# Substitutions in a nanobody against a Flavobacterium Hpt domain

Target, an Hpt domain-containing protein from Flavobacterium: MAIHYNLAKVYAISDDDKDFVLQIVKLFVEEVPLDVKQIKEGINAKDYDHAYGYAHKINPTLSLLGMEAAHDEILQIEQWAKKQRQEKRN

Starting nanobody (VHH): EVQLVESGGGLVQAGGSLRLSCAASGSISSSNWMGWYRQAPGKQRVVVASILGSGRTFYSNSVKGRFTISRDNAKNTVYLQMNSLKPEDTAVYYCWLFINVNEDYWGQGTQVTVSS

This is the structural model for those sequences.
Amino acid sequence: MAIHYNLAKVYAISDDDKDFVLQIVKLFVEEVPLDVKQIKEGINAKDYDHAYGYAHKINPTLSLLGMEAAHDEILQIEQWAKKQRQEKRN
Amino acid sequence: EVQLVESGGGLVQAGGSLRLSCAASGSISSSNWMGWYRQAPGKQRVVVASILGSGRTFYSNSVKGRFTISRDNAKNTVYLQMNSLKPEDTAVYYCWLFINVNEDYWGQGTQVTVSS
């Protein structure tokens, strides 16, 4: 999988502070793959609360990284899981 | 539309403590990034700390160990506990909320003055 990203916004919110940027990038490297795994597991188990929660969690993070395709995909998954939650409970 | 309202600034002697609060109103998500910035007289505004909806925190090196950022998602409020204050911490402190790359919000700022 080729990951497209753009760190321009990360640098902007960090005022070009390399140590602050590194902290943010380290978080993304460590947590986003795990969160994506949790979304996948929630969908596979039809646990739509779980899938929604993790998709909702990472949505603004993907936007910050400039990962447009991944952000759009996760937003669609988030909306879909929200609908599944409501239909299941009705 | 989102509004951010800061409070808790003031005058304090070096070594003292202050707690800043920033309440966000409007349509926001508990997953949004929030943070604090500061602008000292004659200097550019710089990042102090930020916090994710999950509670994960980030700090500039100048405040690490002295300041603690936290949030109450039920109240859409972010806090900055400032301990061991130094005259160098004197600045206007601004609250920040990130929605997406095209939309973020800033408070009007609260003055913190640390006297020696």

The site lay mostly on helices of the target. Its Ile13, Phe20, Ile24, Leu27 and Leu64 offered hydrophobic surface, accompanied by charged and polar residues such as Lys9, Glu30, Glu31 and His56. The binder met this site with all three CDR loops and part of its framework.

Numbering runs sequentially along each chain and follows no antibody scheme. All structures and binding effects here were computed, not measured, and could be mistaken. Each candidate was built on the running best and compared with it.

## S31W and Y59N

Putting S31W and Y59N into the binder lowered predicted affinity. Binder Ser31 had hydrogen-bonded to the backbone of target His56, and binder Tyr59 had used its own backbone to bond to target Gln23. The candidate could not be placed reliably. Tryptophan may have crowded a spot suited to serine, but the two effects could not be separated.

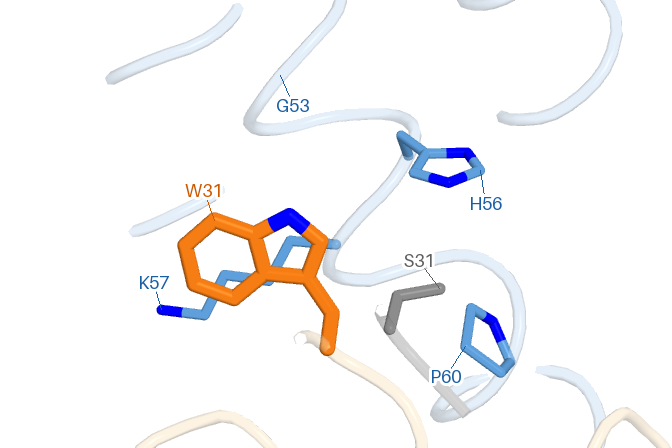
S31W near target His56, Lys57 and Pro60, with the old side chain gray, the new one orange and target residues blue. These views use one predicted model apiece and draw its polar contacts as dashes; some don't hold up in repeat predictions, and the text doesn't count them.

## L52V and T57A

L52V with T57A was computed to be favorable. In CDR2, the shorter Val52 kept leucine's contact with target Leu27, while Ala57 grazed target Gln23 where threonine had made no steady contact. Binder Trp33 also settled against target Thr61. Smaller side chains may have let the loop sit closer, though neither could be credited alone. This became the running best.

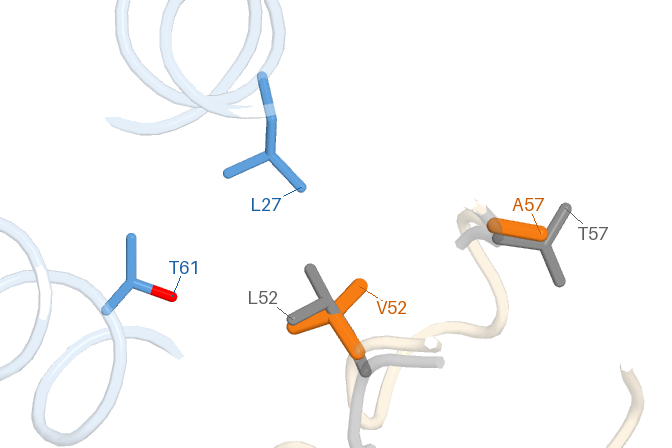
L52V and T57A, with target Leu27 and Thr61.

## S29R and N100S

S29R and N100S were expected to leave affinity about the same. Binder Arg29 kept the hydrogen bond to target His56, lay along target His56, Asn59 and Pro60, and formed a salt bridge with target Glu78. Binder Ser100, like the asparagine before it, only brushed target Ser63, and binder Val101 left target Lys9. Extra contacts brought no net gain, and the pair was dropped.

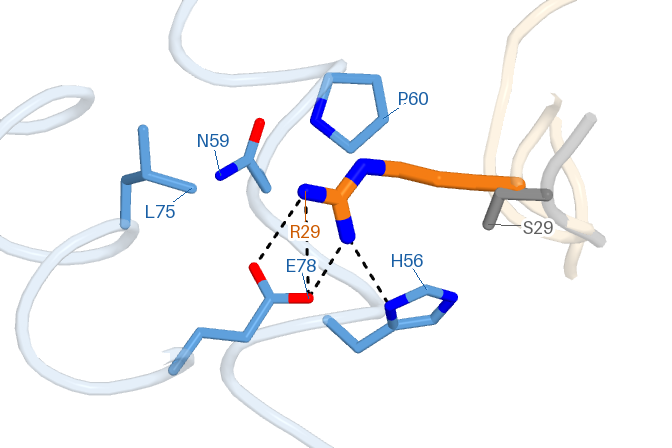
S29R with target His56, Asn59, Pro60 and Glu78.

## R56S

With R56S in the binder, predicted affinity fell. Arg56 had laid its long chain against target Leu27 and paired its positive tip with target Glu30 and Glu31. Serine, short and neutral, hardly reached Leu27 or Glu31. Losing both the hydrophobic contact and the salt bridges probably explained the drop.

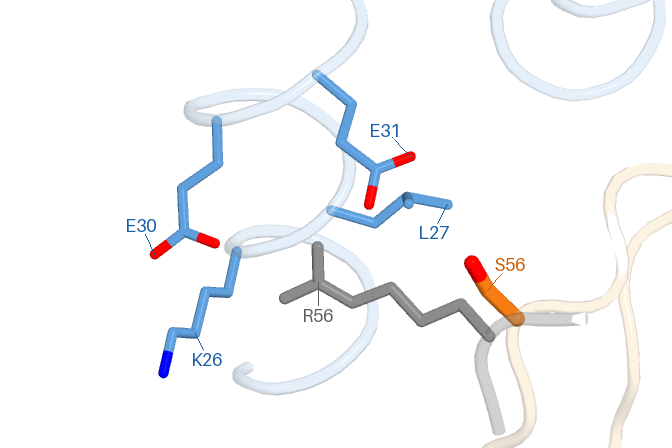
R56S beside target Leu27, Glu30 and Glu31.

## W96F and F98L

W96F with F98L was strongly unfavorable in the prediction. In CDR3, Trp96 had covered target Ile13, and Phe98 had rested against target Lys9, Ser63 and Leu64. No dependable complex emerged. Both replacements were hydrophobic but smaller, so one or both may have left this surface poorly filled.

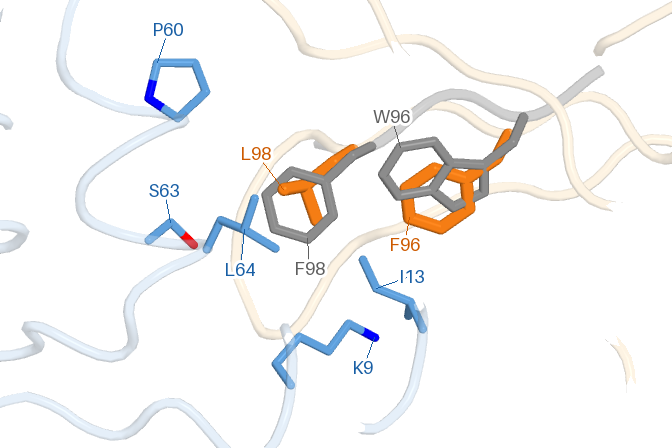
W96F and F98L with target Lys9, Ile13, Ser63 and Leu64.

## S29H and R56Q

S29H and R56Q were expected to lower affinity. Binder His29 kept the hydrogen bond to target His56 and added packing against it. Binder Gln56 lost the salt bridges and only skimmed target Leu27 and Glu31. The resemblance to R56S suggested that losing arginine was the main cost.

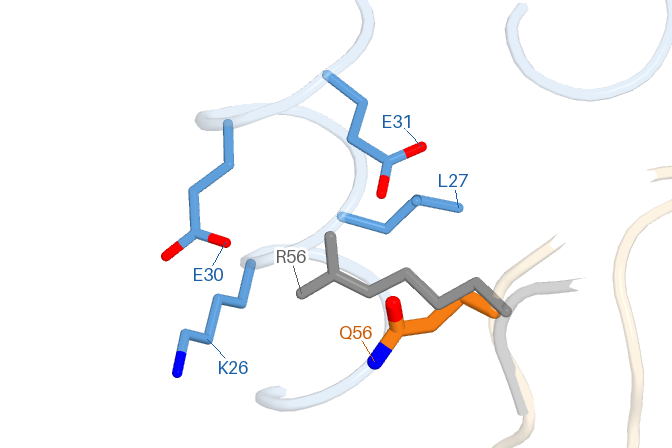
R56Q beside target Leu27, Glu30 and Glu31.

## N32P and D104K

When N32P and D104K went in, predicted affinity fell sharply. Binder Asn32 had lightly touched target Pro60, and binder Asp104 had formed a salt bridge with target Lys9. The candidate's position on the target was uncertain. Lysine would face a like charge, while proline could distort CDR1, and either might have been responsible.

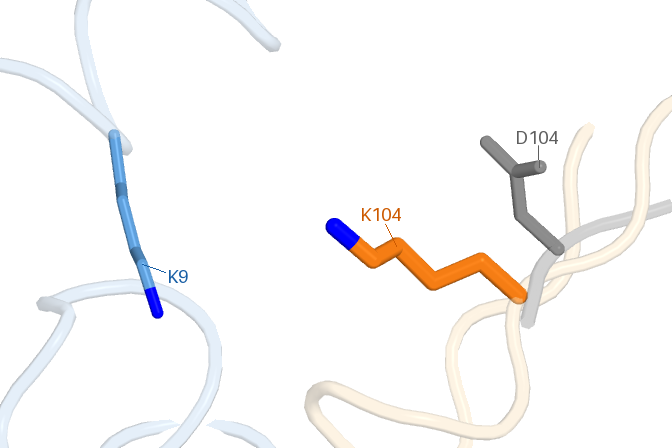
D104K opposite target Lys9.

## W33T and D104S

W33T with D104S was computed to be highly unfavorable, and gave no trustworthy binding geometry. Binder Trp33 had spanned target Ile24, Thr61 and Leu64 while hydrogen-bonding to Thr61, a reach threonine cannot match. Serine at binder position 104 also removed the charge that paired with target Lys9. How the cost divided was unknown.

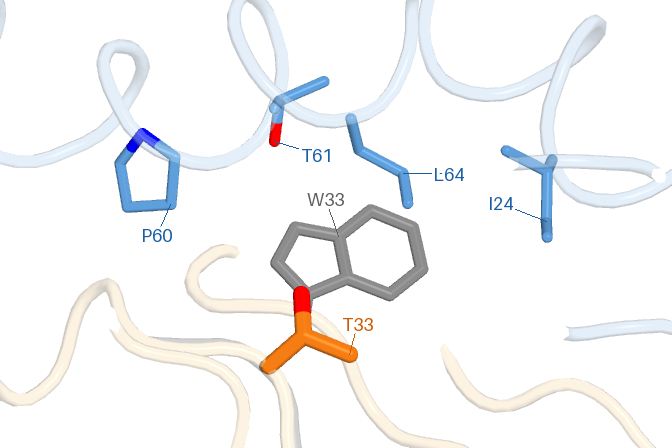
W33T, with the variant laid onto the earlier design's pose, near target Ile24, Pro60, Thr61 and Leu64.

## R56N and Y59D

R56N and Y59D were expected to weaken binding. Binder Asn56 still contacted target Leu27 but made no salt bridges. Binder Asp59 lost the backbone bond to target Gln23 and merely brushed target Phe20, while CDR1 lost its hold on target His56. With several losses together, neither substitution could be singled out.

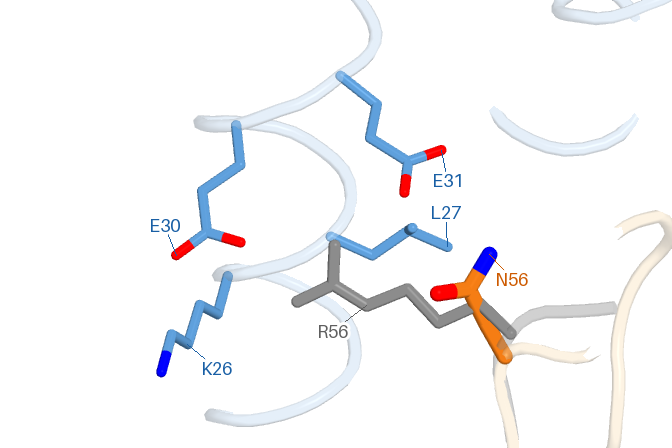
R56N beside target Leu27, Glu30 and Glu31.

## D104E

Putting D104E into the binder raised predicted affinity greatly. Glutamate kept aspartate's salt bridge with target Lys9, using a side chain one carbon longer. Elsewhere, binder Ser30 took over from Ser29 in bonding to target His56, binder Ser31 gained a bond to the backbone of target Lys57, and binder Trp33 met target Pro60, although binder Val101 left target Lys9.

The extra reach may have let the charges pair while the rest of the binder settled more comfortably. This became the running best.

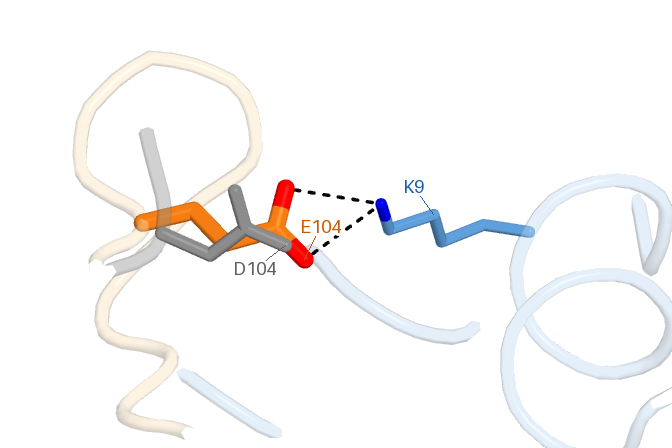
D104E opposite target Lys9.

## R56Y and F98L

R56Y with F98L was strongly unfavorable in the model, which found no reliable placement. Tyrosine could not supply arginine's charge to target Glu30 and Glu31, and leucine offered less surface than phenylalanine to target Lys9, Ser63 and Leu64. Both were plausible costs.

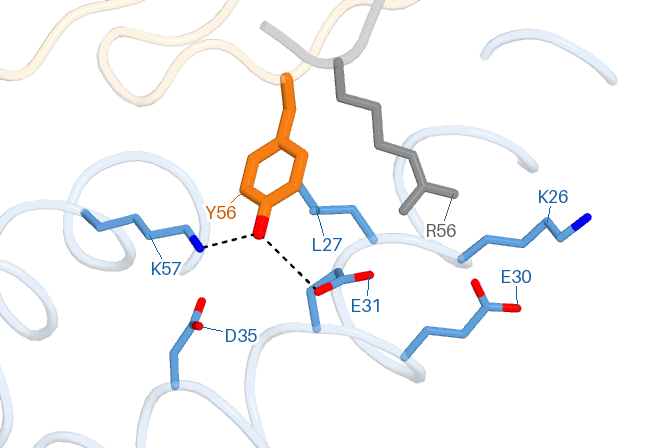
R56Y near target Leu27, Glu30 and Glu31.

## F98I

F98I was expected to lower affinity greatly. Where phenylalanine had pressed against target Lys9, Ser63 and Leu64, isoleucine made only glancing contact with Lys9, Pro60 and Ser63. Binder Ser30 and Ser31 also lost their hydrogen bonds. This lone substitution suggested that hydrophobicity was not enough, and that the site needed the reach of a broad, flat ring.

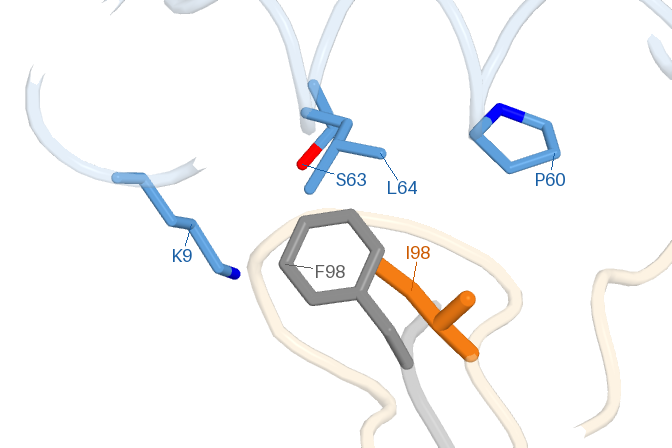
F98I with target Lys9, Pro60, Ser63 and Leu64.

## F58I and Y59F

With F58I and Y59F in the binder, predicted affinity fell. Binder Ile58 kept contact with target Phe20, Gln23 and Ile24 but no longer reached Leu27. Binder Phe59 retained the backbone bond to target Gln23, which needs no side-chain hydroxyl. Binder Ser30 and Ser31 lost their hydrogen bonds, but which substitution caused the decline was unclear.

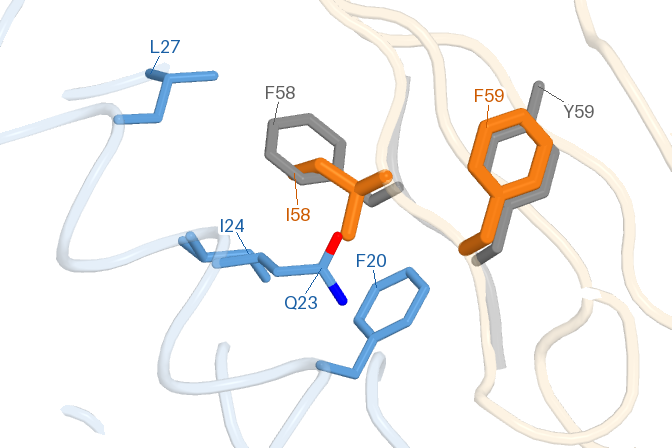
F58I and Y59F with target Phe20, Gln23, Ile24 and Leu27.

## G53V and F58I

G53V with F58I was computed to be favorable. Binder Ile58 again gave up target Leu27, while binder Val53 lightly touched target Lys57 where glycine had made no steady contact. Binder Ser31 gained packing against that lysine, and a salt bridge from binder Lys64 to target Asp19 replaced the hydrogen bond from binder Asn61.

F58I had now appeared in both a loss and a gain, so its companion apparently mattered, although G53V was never tested alone. The pair was carried into the running best.

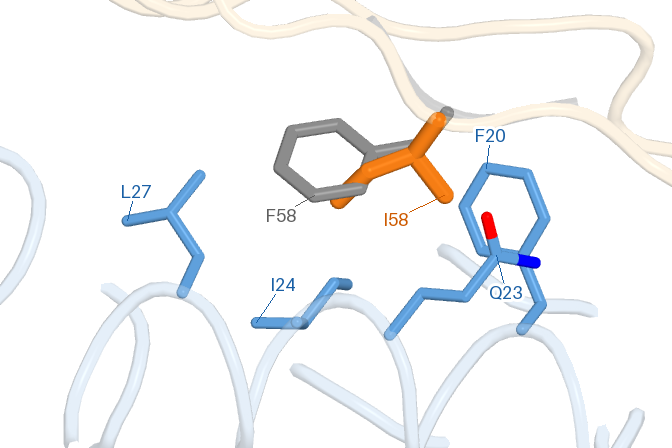
F58I with target Phe20, Gln23, Ile24 and Leu27.

## N32F

N32F was expected to reduce affinity sharply. Like asparagine, phenylalanine only grazed target Pro60, and binder Trp33 lost contact with target Leu27. These small changes did not explain so large a drop.

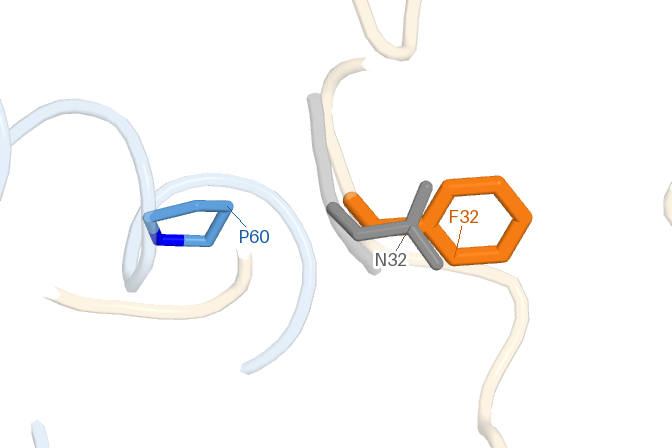
N32F near target Pro60.

## N32L

When N32L went in, predicted affinity also fell steeply. Leucine stayed at the edge of target Pro60, and binder Ser29 replaced Ser30 in bonding to target His56. Again the contacts said little. Since proline, phenylalanine and leucine all appeared in poor candidates, Asn32 may have helped shape CDR1.

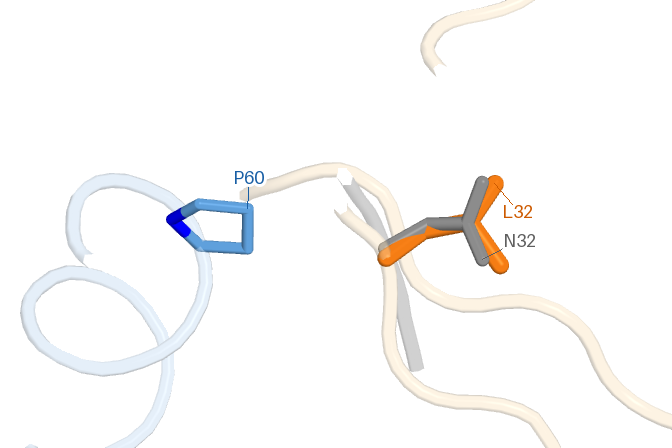
N32L near target Pro60.

## S29G

S29G was unfavorable in the prediction. Serine and glycine each made only slight contact with target His56, and binder Ser30 even gained a backbone bond to it. The contacts gave no clear reason, though glycine may have made the loop too flexible.

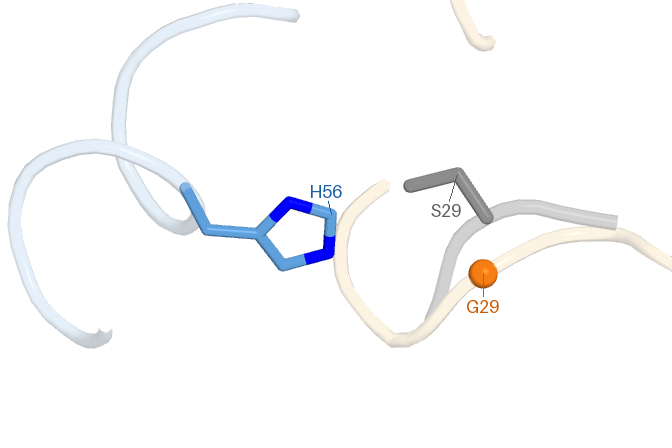
S29G near target His56.

## R56H and F98V

R56H and F98V were expected to lower affinity greatly, and the complex could not be modelled with confidence. Histidine, shorter than arginine and mostly neutral, was a poor partner for target Glu30 and Glu31. Valine lacked phenylalanine's reach toward target Leu64. Both fitted the earlier losses at these positions.

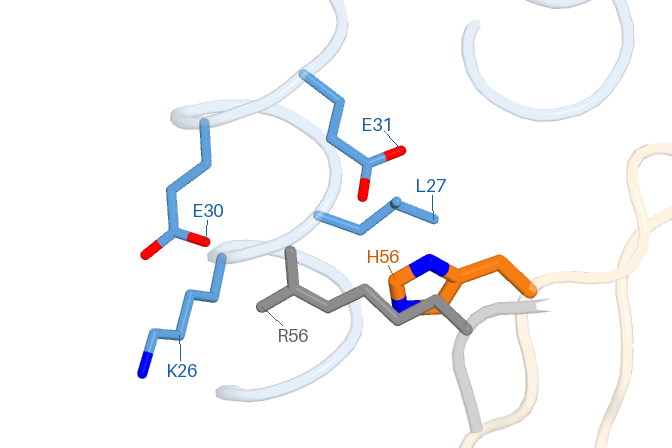
R56H beside target Leu27, Glu30 and Glu31.

## S31V and V52N

Putting S31V and V52N into the binder cut predicted affinity sharply. Binder Val31 still lay against target His56, Lys57 and Pro60 but, lacking a hydroxyl, lost serine's bonds to the target backbone. Binder Asn52 kept contact with target Leu27 and added a hydrogen bond to target Glu31. The lost bonds, or a polar group beside leucine, may have outweighed that addition.

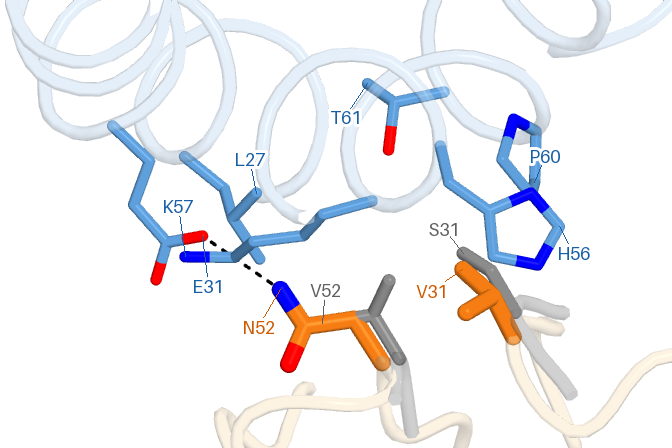
S31V and V52N with target Leu27, Glu31, His56, Lys57 and Pro60.

## The resulting design

The best design overall carried L52V, G53V, T57A, F58I and D104E. It was predicted to bind far better than the start, with a confidently modelled interface.

Final sequence: EVQLVESGGGLVQAGGSLRLSCAASGSISSSNWMGWYRQAPGKQRVVVASIVVSGRAIYSNSVKGRFTISRDNAKNTVYLQMNSLKPEDTAVYYCWLFINVNEEYWGQGTQVTVSS

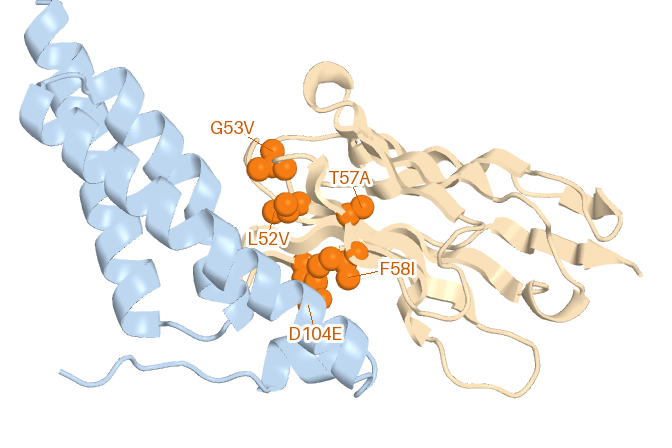
The whole final complex, with the target pale blue, the binder pale orange and side chains that differ from the start as orange spheres.

## What this target wants from a binder

The predictions favor a hydrophobic center flanked by matched charges. Binder Phe98 covered target Lys9, Ser63 and Leu64, and shrinking it alone was very costly. Binder Trp33, against target Ile24, Leu27, Pro60 and Leu64, and Trp96, against target Ile13, also looked worth keeping large and aromatic, though each was changed only in a pair. Smaller hydrophobic side chains served at binder positions 52 and 58.

At the flanks, the predictions favor arginine at binder position 56 for target Glu30 and Glu31, and glutamate over aspartate at position 104 for target Lys9. In CDR1 they favor Asn32 and a small hydrogen-bond donor at position 31, facing the backbone of target His56 and Lys57.

The predictions argue against removing either flanking charge, placing hydrophobic residues at binder position 32 or glycine at 29, and assuming that more contacts mean higher predicted affinity.